# Reshaping a helical minibinder against a Snodgrassella DUF1090 protein

Target, a DUF1090 domain-containing protein from Snodgrassella (possibly one domain of it): MNYSRTLEGTLLALALSATFSAIAADNWQTCKEKQQQIEKQLQYARANNNQKQINRLNIQKTDIAQNCSNEDLRQKYTQKIDKLTNKINENQRKLDKAQAKGDIDKVTDLQNKLNENKAKLQQAKQNFARFEQAAKQ

Starting binder, 63 residues: LIAQIHETVDRIMDIQFALKRLDVATRGQEMSDADDDEEDELNEQLAEAQARLARLLEEYANA

Predicted structure:
């Protein structure tokens, strides 16, 4: 009886450790990587006989297998990068105007937004490059 | 510690489900800025929950 709890703990640690070592924090994943995440969660749920988790994860797994497309994801990620680029350009024009008027509060606000969006864009470009590389494999 | 691991897996599953609902609700339509912000927030929560799970599993393996 106590041995089944020990075995469950061992299986849990092994199954989930591999999942989290392989996945970066950002979620610009390919369809294959999304499937791999679900499979690792299924390994945990099955090892612990959690039927509610198993049922929900199987629904998610089937949906990814039937409806996920790397082409759709690429288009979505490209659109997010384009939106960020356009926001940066707009924020820059507004910043130039506020600087010319000497509106210090607006300059400070726009500078913060510009820095935030530039950081998001840099991260998005790195994530997209990683996604493109993973999608070829 | 095991209870925290179970709770974190459930939270990850709930966040993944919320992302799916958002994808279905916005399929074939333009995503508003509010929809983009909601998706970005859910992805941040997902990354945090996955990182928490990794830490909890490490603690369990080392205990």
């Amino acid at each position: 009886m106590n041995y089944s709890r020990t075995l469950e703990g061992t299986l849990l640690a092994l199954a989930l450790s591999a999942t989290f070592s392989a996945i970066a924090a950002d979620n610009w994943q390919t369809c294959k990587e999304k499937q791999q995440q679900i499979e690792k969660q299924l390994q945990y749920a099955r090892a612990n006989n959690n039927q509610k988790q198993i049922n929900r994860l199987n629904i998610q797994k089937t949906d990814i297998a039937q409806n996920c497309s790397n082409e759709d994801l690429r288009q979505k990620y490209t659109q997010k990068i384009d939106k960020l680029t356009n926001k940066i350009n707009e924020n820059q024009r507004k910043l130039d105007k506020a600087q010319a008027k000497g509106d210090i509060d607006k300059v400070t606000d726009l500078q913060n937004k510009l820095n935030e969006n530039k950081a998001k864009l840099q991260q998005a470009k790195q994530n997209f490059a990683r996604f493109e590389q993973a999608a070829k494999q | 510690l095991i209870a925290q691991i179970h709770e974190t897996v459930d939270r990850i599953m709930d966040i993944q489900f919320a992302l799916k609902r958002l994808d279905v609700a916005t399929r074939g339509q333009e995503m508003s800025d509010a929809d983009d912000d909601e998706e970005d927030e859910l992805n941040e929560q997902l990354a945090e929950a996955q990182a928490r799970l990794a830490r909890l599993l490490e603690e369990y393996a080392n205990a």

The site is mostly helical. The binder's first helix runs along target Gln41, Tyr44, Gln53, Arg56, Leu57, Gln60 and Asp63. After a loop, its second helix presents acidic side chains to target Lys76, Lys80 and Lys83, then continues toward target Leu12, Leu16 and Phe20.

All structures and binding outcomes here are predictions from computed models of the complex, not measurements. Each design is made from the current lead, initially the starting binder, and compared with it.

## The first helix and its partner

I5L/N43S changes binder Ile5, which rests on target Tyr44, and Asn43, which lies against target Asn27. Predicted binding is about the same, and neither change is kept. Leu5 still meets the tyrosine, and Ser43 stays by the asparagine with an added backbone hydrogen bond, so both seem to fill the old roles.

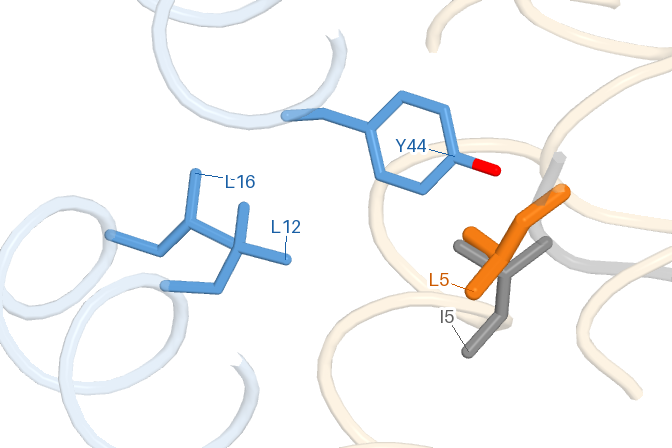
I5L beside target Leu12, Leu16 and Tyr44, with the old side chain gray, the new one orange and target residues blue. Here and below, any dashes link polar atoms that lie close in one sampled model; the text follows the consensus of the predictions, so the two can differ.

M13H/Q16Y/L53V alters binder Met13, which lies across target Gln53, Arg56 and Leu57; Gln16, hydrogen-bonded to target Gln41; and Leu53, which grazes target Phe20. The set is predicted to be harmless but is not adopted. In a shifted pose, His13 touches target Arg56 and bonds to Gln60, Tyr16 reaches target Gln60, Asp63 and Ile64, and Val53 has no steady partner. Gains may simply offset losses.

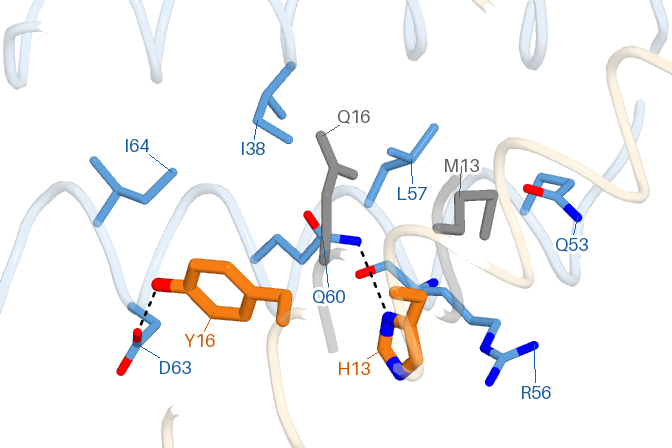
M13H and Q16Y among target Gln53, Arg56, Leu57, Gln60, Asp63 and Ile64.

M13Q/L53M revisits binder Met13, on the patch around target Leu57, and the lightly engaged Leu53. It is predicted to destabilize the complex and is dropped. The model cannot place the binder reliably. Polar glutamine may cover that patch poorly, though the second change could also be responsible.

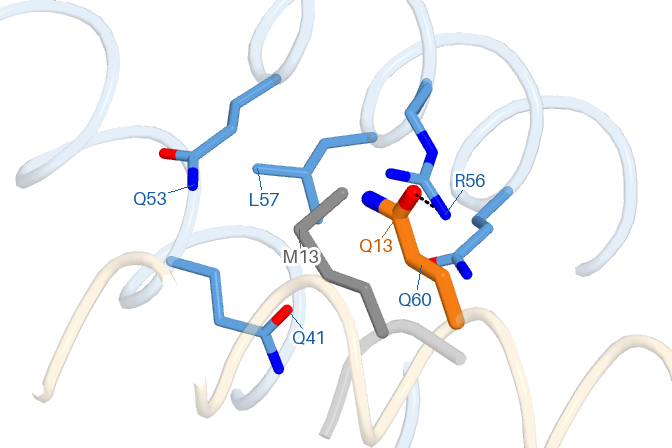
M13Q near target Gln41, Gln53, Arg56, Leu57 and Gln60.

## The loop and nearby helical positions

Q29R changes a binder loop residue with no lasting target contact. Predicted affinity is essentially unchanged, and the current lead stays. The arginine finds no partner either, so its charge probably contributes little.

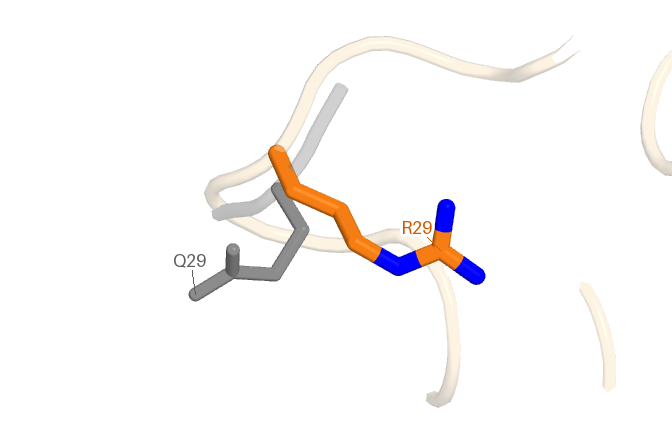
Q29R, with no target residue close enough to draw.

R21K changes a first-helix residue that also lacks a steady partner. It comes out level in the prediction and is set aside. Lysine keeps the charge and stays unengaged, while binder Leu46 loses its contact with target Asn27 at no evident cost.

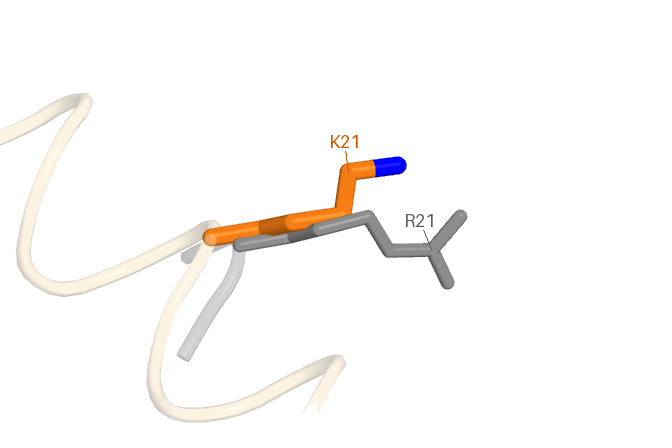
R21K, with no target residue near enough to show.

## The second helix

L46F/A47V/L57F enlarges binder Leu46, against target Asn27; Ala47, brushing target Ala25 and Asn27; and Leu57, on target Leu12, Leu16 and Phe20. Predicted binding is no stronger or weaker, so the current lead holds. Phe46 keeps its partner, Val47 meets target Ala25 and Asp26, and Phe57 spreads over target Ala13, Leu16, Phe20 and Tyr44. The contacts do not explain why this extra packing brings no gain.

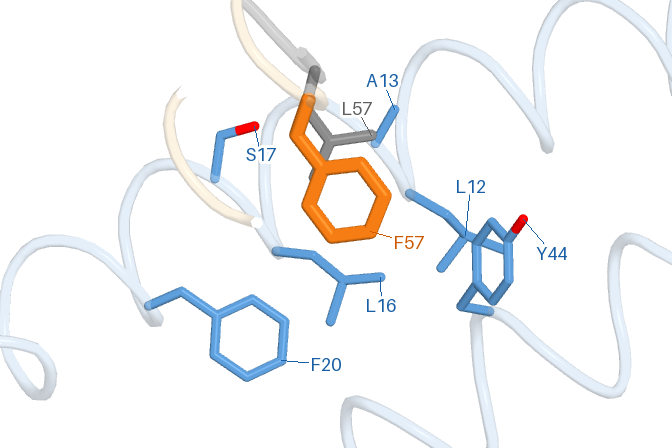
L57F with target Leu12, Ala13, Leu16, Ser17, Phe20 and Tyr44.

## Around target Gln37, Gln41 and Tyr44

V9N replaces binder Val9, which sits against target Tyr44 and Gln53. The change is predicted to stabilize the complex, and this design becomes the current lead. The pose shifts, and Asn9 hydrogen-bonds to target Gln41 and Gln53, while binder Asp10 gains a salt bridge to target Arg56. An amide can both donate and accept hydrogen bonds, which likely suits the two glutamines.

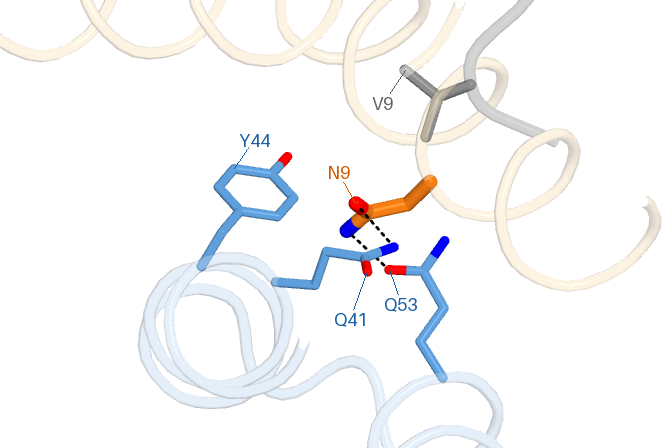
V9N beside target Gln41, Tyr44 and Gln53.

Q50N shortens binder Gln50, which leans on target Gln37. Predicted affinity is lower, and the glutamine stays. Asn50 hydrogen-bonds to that same partner, but the pose moves, and binder Leu53 and Leu57 lose their packing on target Gln41 and Lys40, respectively. The shorter side chain may gain its bond at the expense of the surrounding fit.

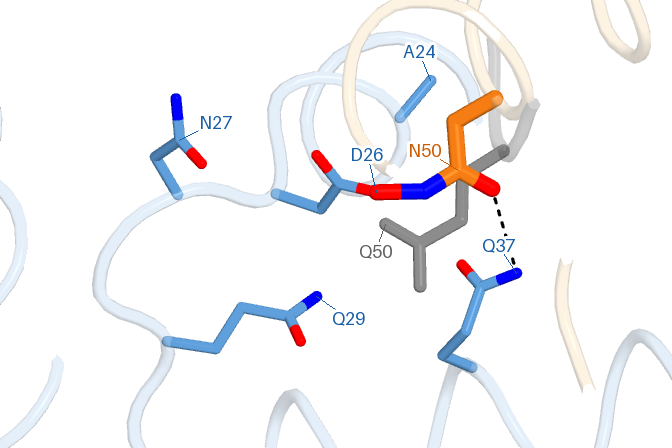
Q50N near target Ala24, Asp26, Asn27, Gln29 and Gln37.

N9I/I15V changes binder Asn9, bonded to target Gln41 and Gln53, and Ile15, which has no steady contact. The pair comes out behind in the prediction and is discarded. Ile9 touches both glutamines and target Tyr44 but cannot make the side-chain hydrogen bonds, and Val15 remains unengaged. The pose shifts and binder Asp23 loses its salt bridge to target Lys76. These polar losses plausibly outweigh the packing in this arrangement.

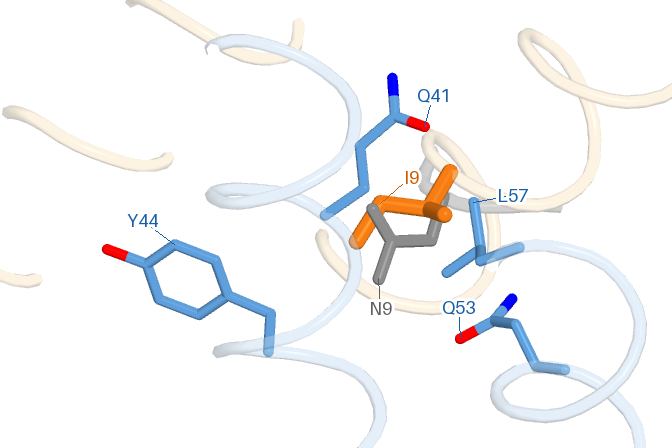
N9I among target Gln41, Tyr44, Gln53 and Leu57.

## The stretch from target Tyr44 to Asp63

M13F/Q29G/N43Q alters binder Met13, lying on target Gln53, Arg56, Leu57 and Gln60; the unengaged Gln29; and Asn43, which only skims target Asn27. Predicted binding is far weaker, and the design is dropped. No dependable pose emerges. A rigid ring may crowd position 13, or glycine may loosen the loop, but the causes cannot be separated.

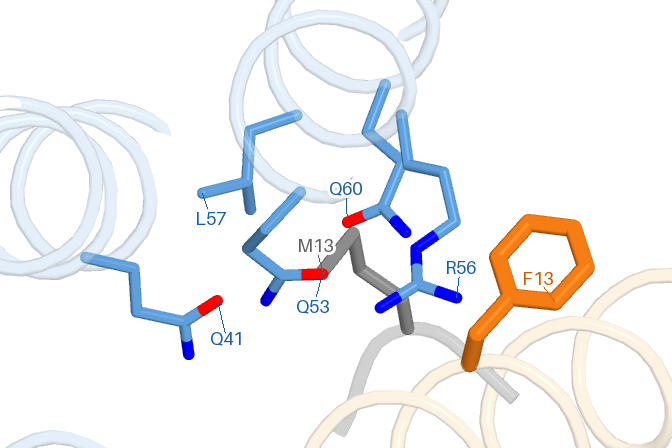
M13F near target Gln41, Gln53, Arg56, Leu57 and Gln60.

H6E/M13L changes the same Met13 along with binder His6, which touches target Tyr44 and Asn50 and has a backbone hydrogen bond with target Gln53. The pair is predicted to be helpful and takes over as the current lead. Glu6 retains only the backbone bond. Leu13 rests on target Arg56 and Leu57, and binder Phe17 now packs against target Arg56 and Ile59. Compact leucine may let the helix settle better, although neither change is tested alone.

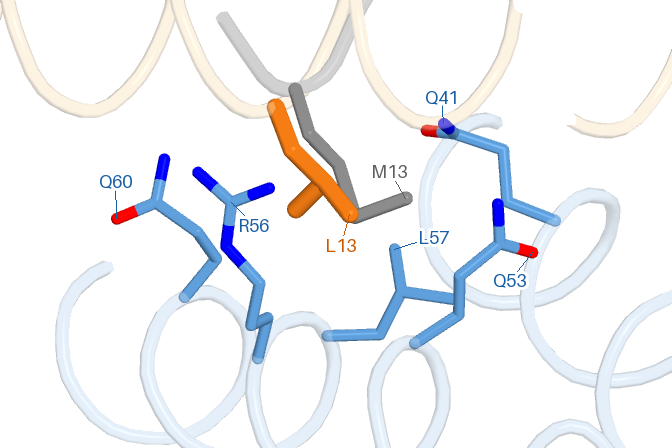
M13L beside target Gln41, Gln53, Arg56, Leu57 and Gln60.

E6H/N9I/K20F changes binder Glu6, with its backbone bond to target Gln53; Asn9, bonded to target Gln41 and Gln53; and Lys20, salt-bridged to target Asp63. Predicted affinity is much higher, and all three changes enter the current lead. In a shifted pose, His6 and Ile9 both pack on target Tyr44, with the histidine also hydrogen-bonding to it. Phe20 lies across target Ile59, Gln60 and Asp63, and binder Asp10 picks up target Asn50 and Lys52.

Packing at both ends of this stretch may be what holds the new pose, but no single change can take the credit. N9I also appeared in a design that fell behind, so its value probably depends on the other residues present.

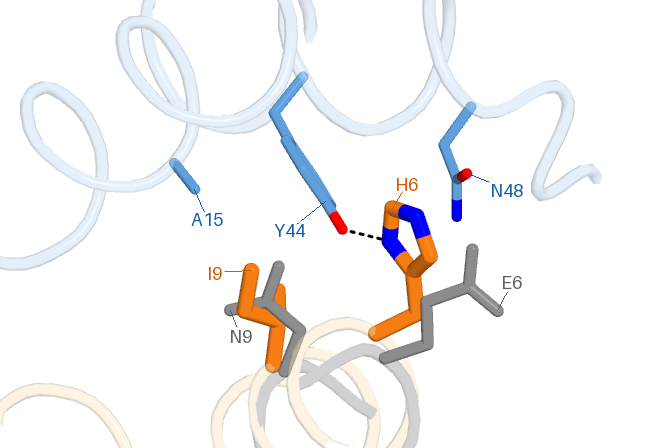
N9I and E6H near target Ala15, Tyr44 and Asn48, with the old binder laid onto the new pose.

I9D/D23Y replaces binder Ile9, on target Tyr44, and Asp23, which pairs with target Lys76 but sits near the like-charged target Asp63. The pair is predicted to be harmful and is not kept. The binder moves: Asp9 lies against target Leu16, Tyr23 reaches target Cys68, Ser69, Asp72 and Leu73, and binder His6 leaves the target's Tyr44. A charge beside leucine and the lost salt bridge are both plausible costs.

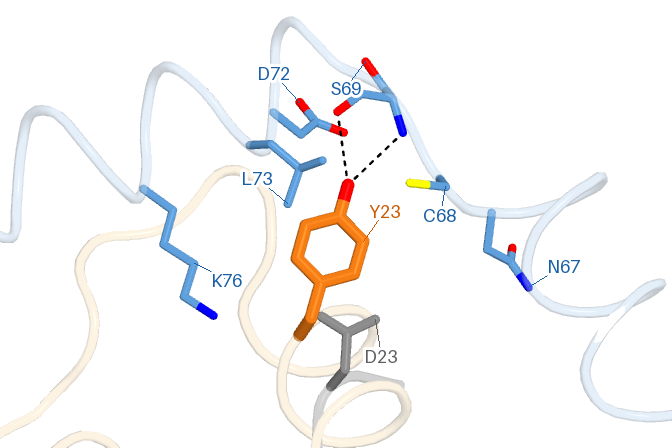
D23Y among target Asn67, Cys68, Ser69, Asp72, Leu73 and Lys76.

I9V trims binder Ile9 where it meets target Tyr44. Predicted binding holds steady, and isoleucine stays. Valine touches the same ring, suggesting that either branched side chain suffices in this pose.

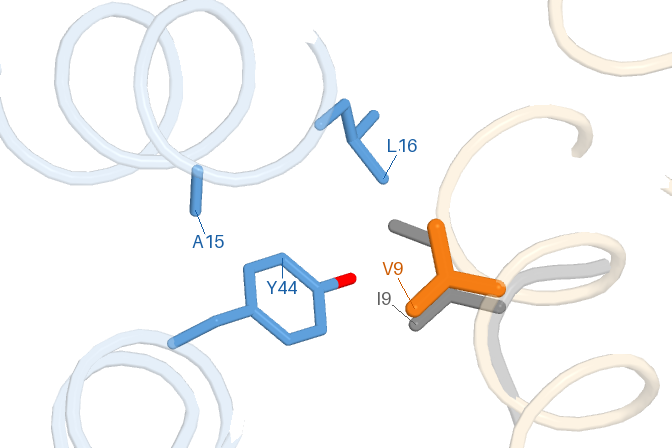
I9V beside target Ala15, Leu16 and Tyr44.

## The charged contacts

D14W replaces binder Asp14, which forms salt bridges with target Lys52 and Arg56 and a hydrogen bond with target Gln53. It is predicted to be harmless, with no gain to carry forward. Trp14 only brushes the arginine, and binder Asp10 loses its links to target Asn50 and Lys52. Such polar pairs may be worth little if water can readily replace them.

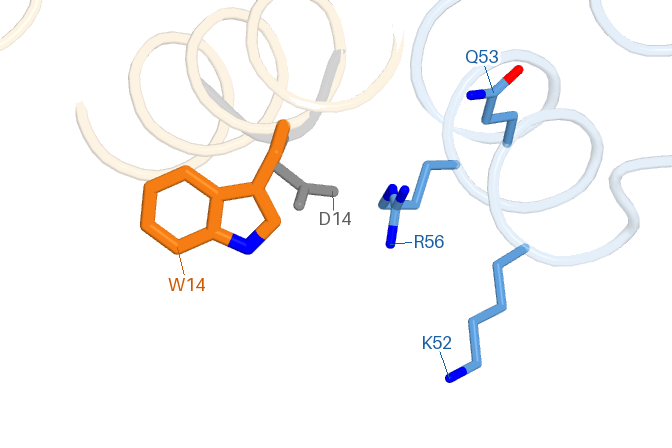
D14W near target Lys52, Gln53 and Arg56.

M31A shortens binder Met31, a loop residue with a backbone hydrogen bond to target Lys83. The design comes out even in the prediction, and the current lead stands. Alanine keeps the bond, which evidently does not need the long side chain.

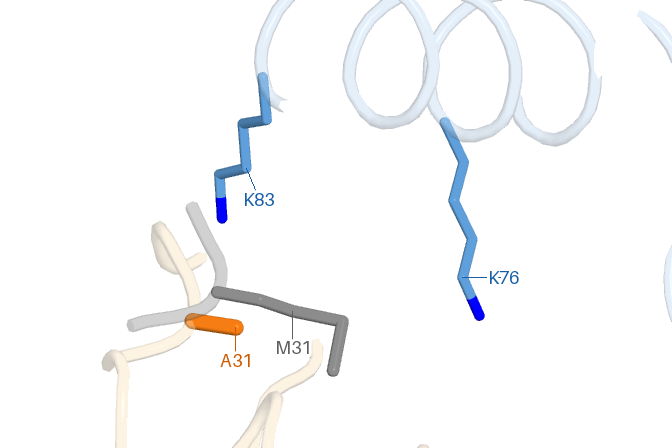
M31A with target Lys76 and Lys83.

D14A/A54E removes binder Asp14's links to target Lys52, Gln53 and Arg56 and changes Ala54, which has no steady partner. Predicted affinity is about the same, so neither change is retained. Ala14 hardly reaches the arginine, and binder Asp10 again loses contacts, while Glu54 hydrogen-bonds to target Ser17 and Ser21. Those bonds could compensate, but the tryptophan result already suggests that Asp14 is dispensable.

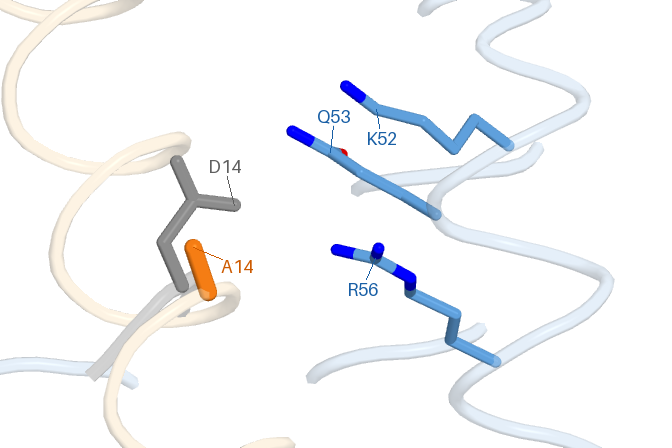
D14A near target Lys52, Gln53 and Arg56.

## Around target Ile59 and Gln60

F17M/F20L/S32A changes binder Phe17, on target Arg56 and Gln60; Phe20, on target Ile59, Gln60 and Asp63; and the unengaged loop residue Ser32. Predicted binding is weaker, and the design is set aside. Met17 keeps its partners and Ala32 has none, but Leu20 no longer reaches target Ile59. Salt bridges from binder Asp10 and Asp23 also disappear. Flat rings probably cover this surface better, though their separate contributions are unknown.

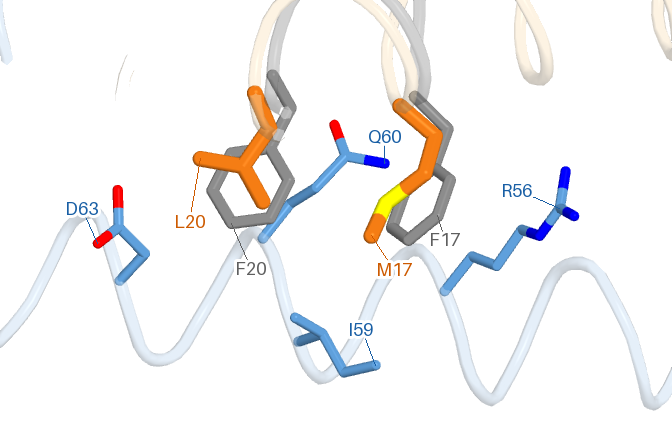
F20L and F17M against target Arg56, Ile59, Gln60 and Asp63.

I12A/F20Y changes binder Ile12, now without a steady contact, and adds a hydroxyl to Phe20, on target Ile59, Gln60 and Asp63. The pair is predicted to be neutral and is not adopted. Ala12 stays unengaged, while Tyr20 keeps the same partners, consistent with the ring being the useful feature.

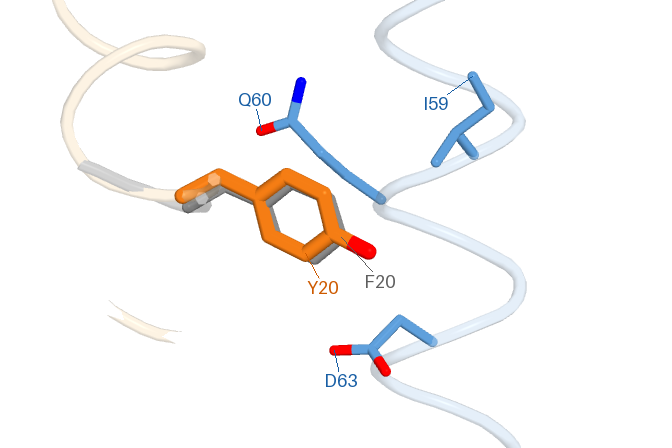
F20Y beside target Ile59, Gln60 and Asp63.

## What the target asks of a binder

The best design overall is the one produced by E6H/N9I/K20F. It differs from the start by V9I/M13L/K20F, has a confidently modelled interface, and comes out far ahead of the starting binder in the prediction.

Its sequence: LIAQIHETIDRILDIQFALFRLDVATRGQEMSDADDDEEDELNEQLAEAQARLARLLEEYANA

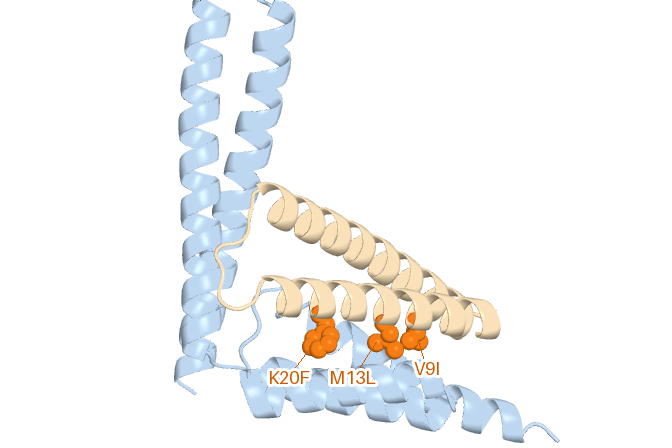
The whole final complex, with the target pale blue, the binder pale orange and side chains that differ from the start as orange spheres.

The predictions favor an interface carried mainly by the binder's first helix. At one end, His6 and a branched hydrophobic residue at position 9, isoleucine or valine, meet target Tyr44. Asparagine at 9 is favored over valine in an earlier pose, where it bonds to target Gln41 and Gln53. In the middle, the best design places Leu13 against target Gln41, Gln53 and Leu57. Further along, the models favor Phe17 on target Arg56 and Gln60, and phenylalanine or tyrosine at 20 reaching target Ile59.

Binder Asp10 and Gln16 add polar contacts, and Asp23, Asp36 and Glu39 pair with target Lys76, Lys83 and Lys80, respectively. A modelled salt bridge is not always needed, however: binder position 14 tolerates both tryptophan and alanine. Binder positions 21, 29 and 31 also accept the single changes tried.

The predictions disfavor shortening binder Gln50 to asparagine, at least in the earlier pose. They also caution against glutamine or phenylalanine at 13, aspartate at 9 together with tyrosine at 23, and giving up both rings at 17 and 20, though each of these warnings comes from a design with several changes.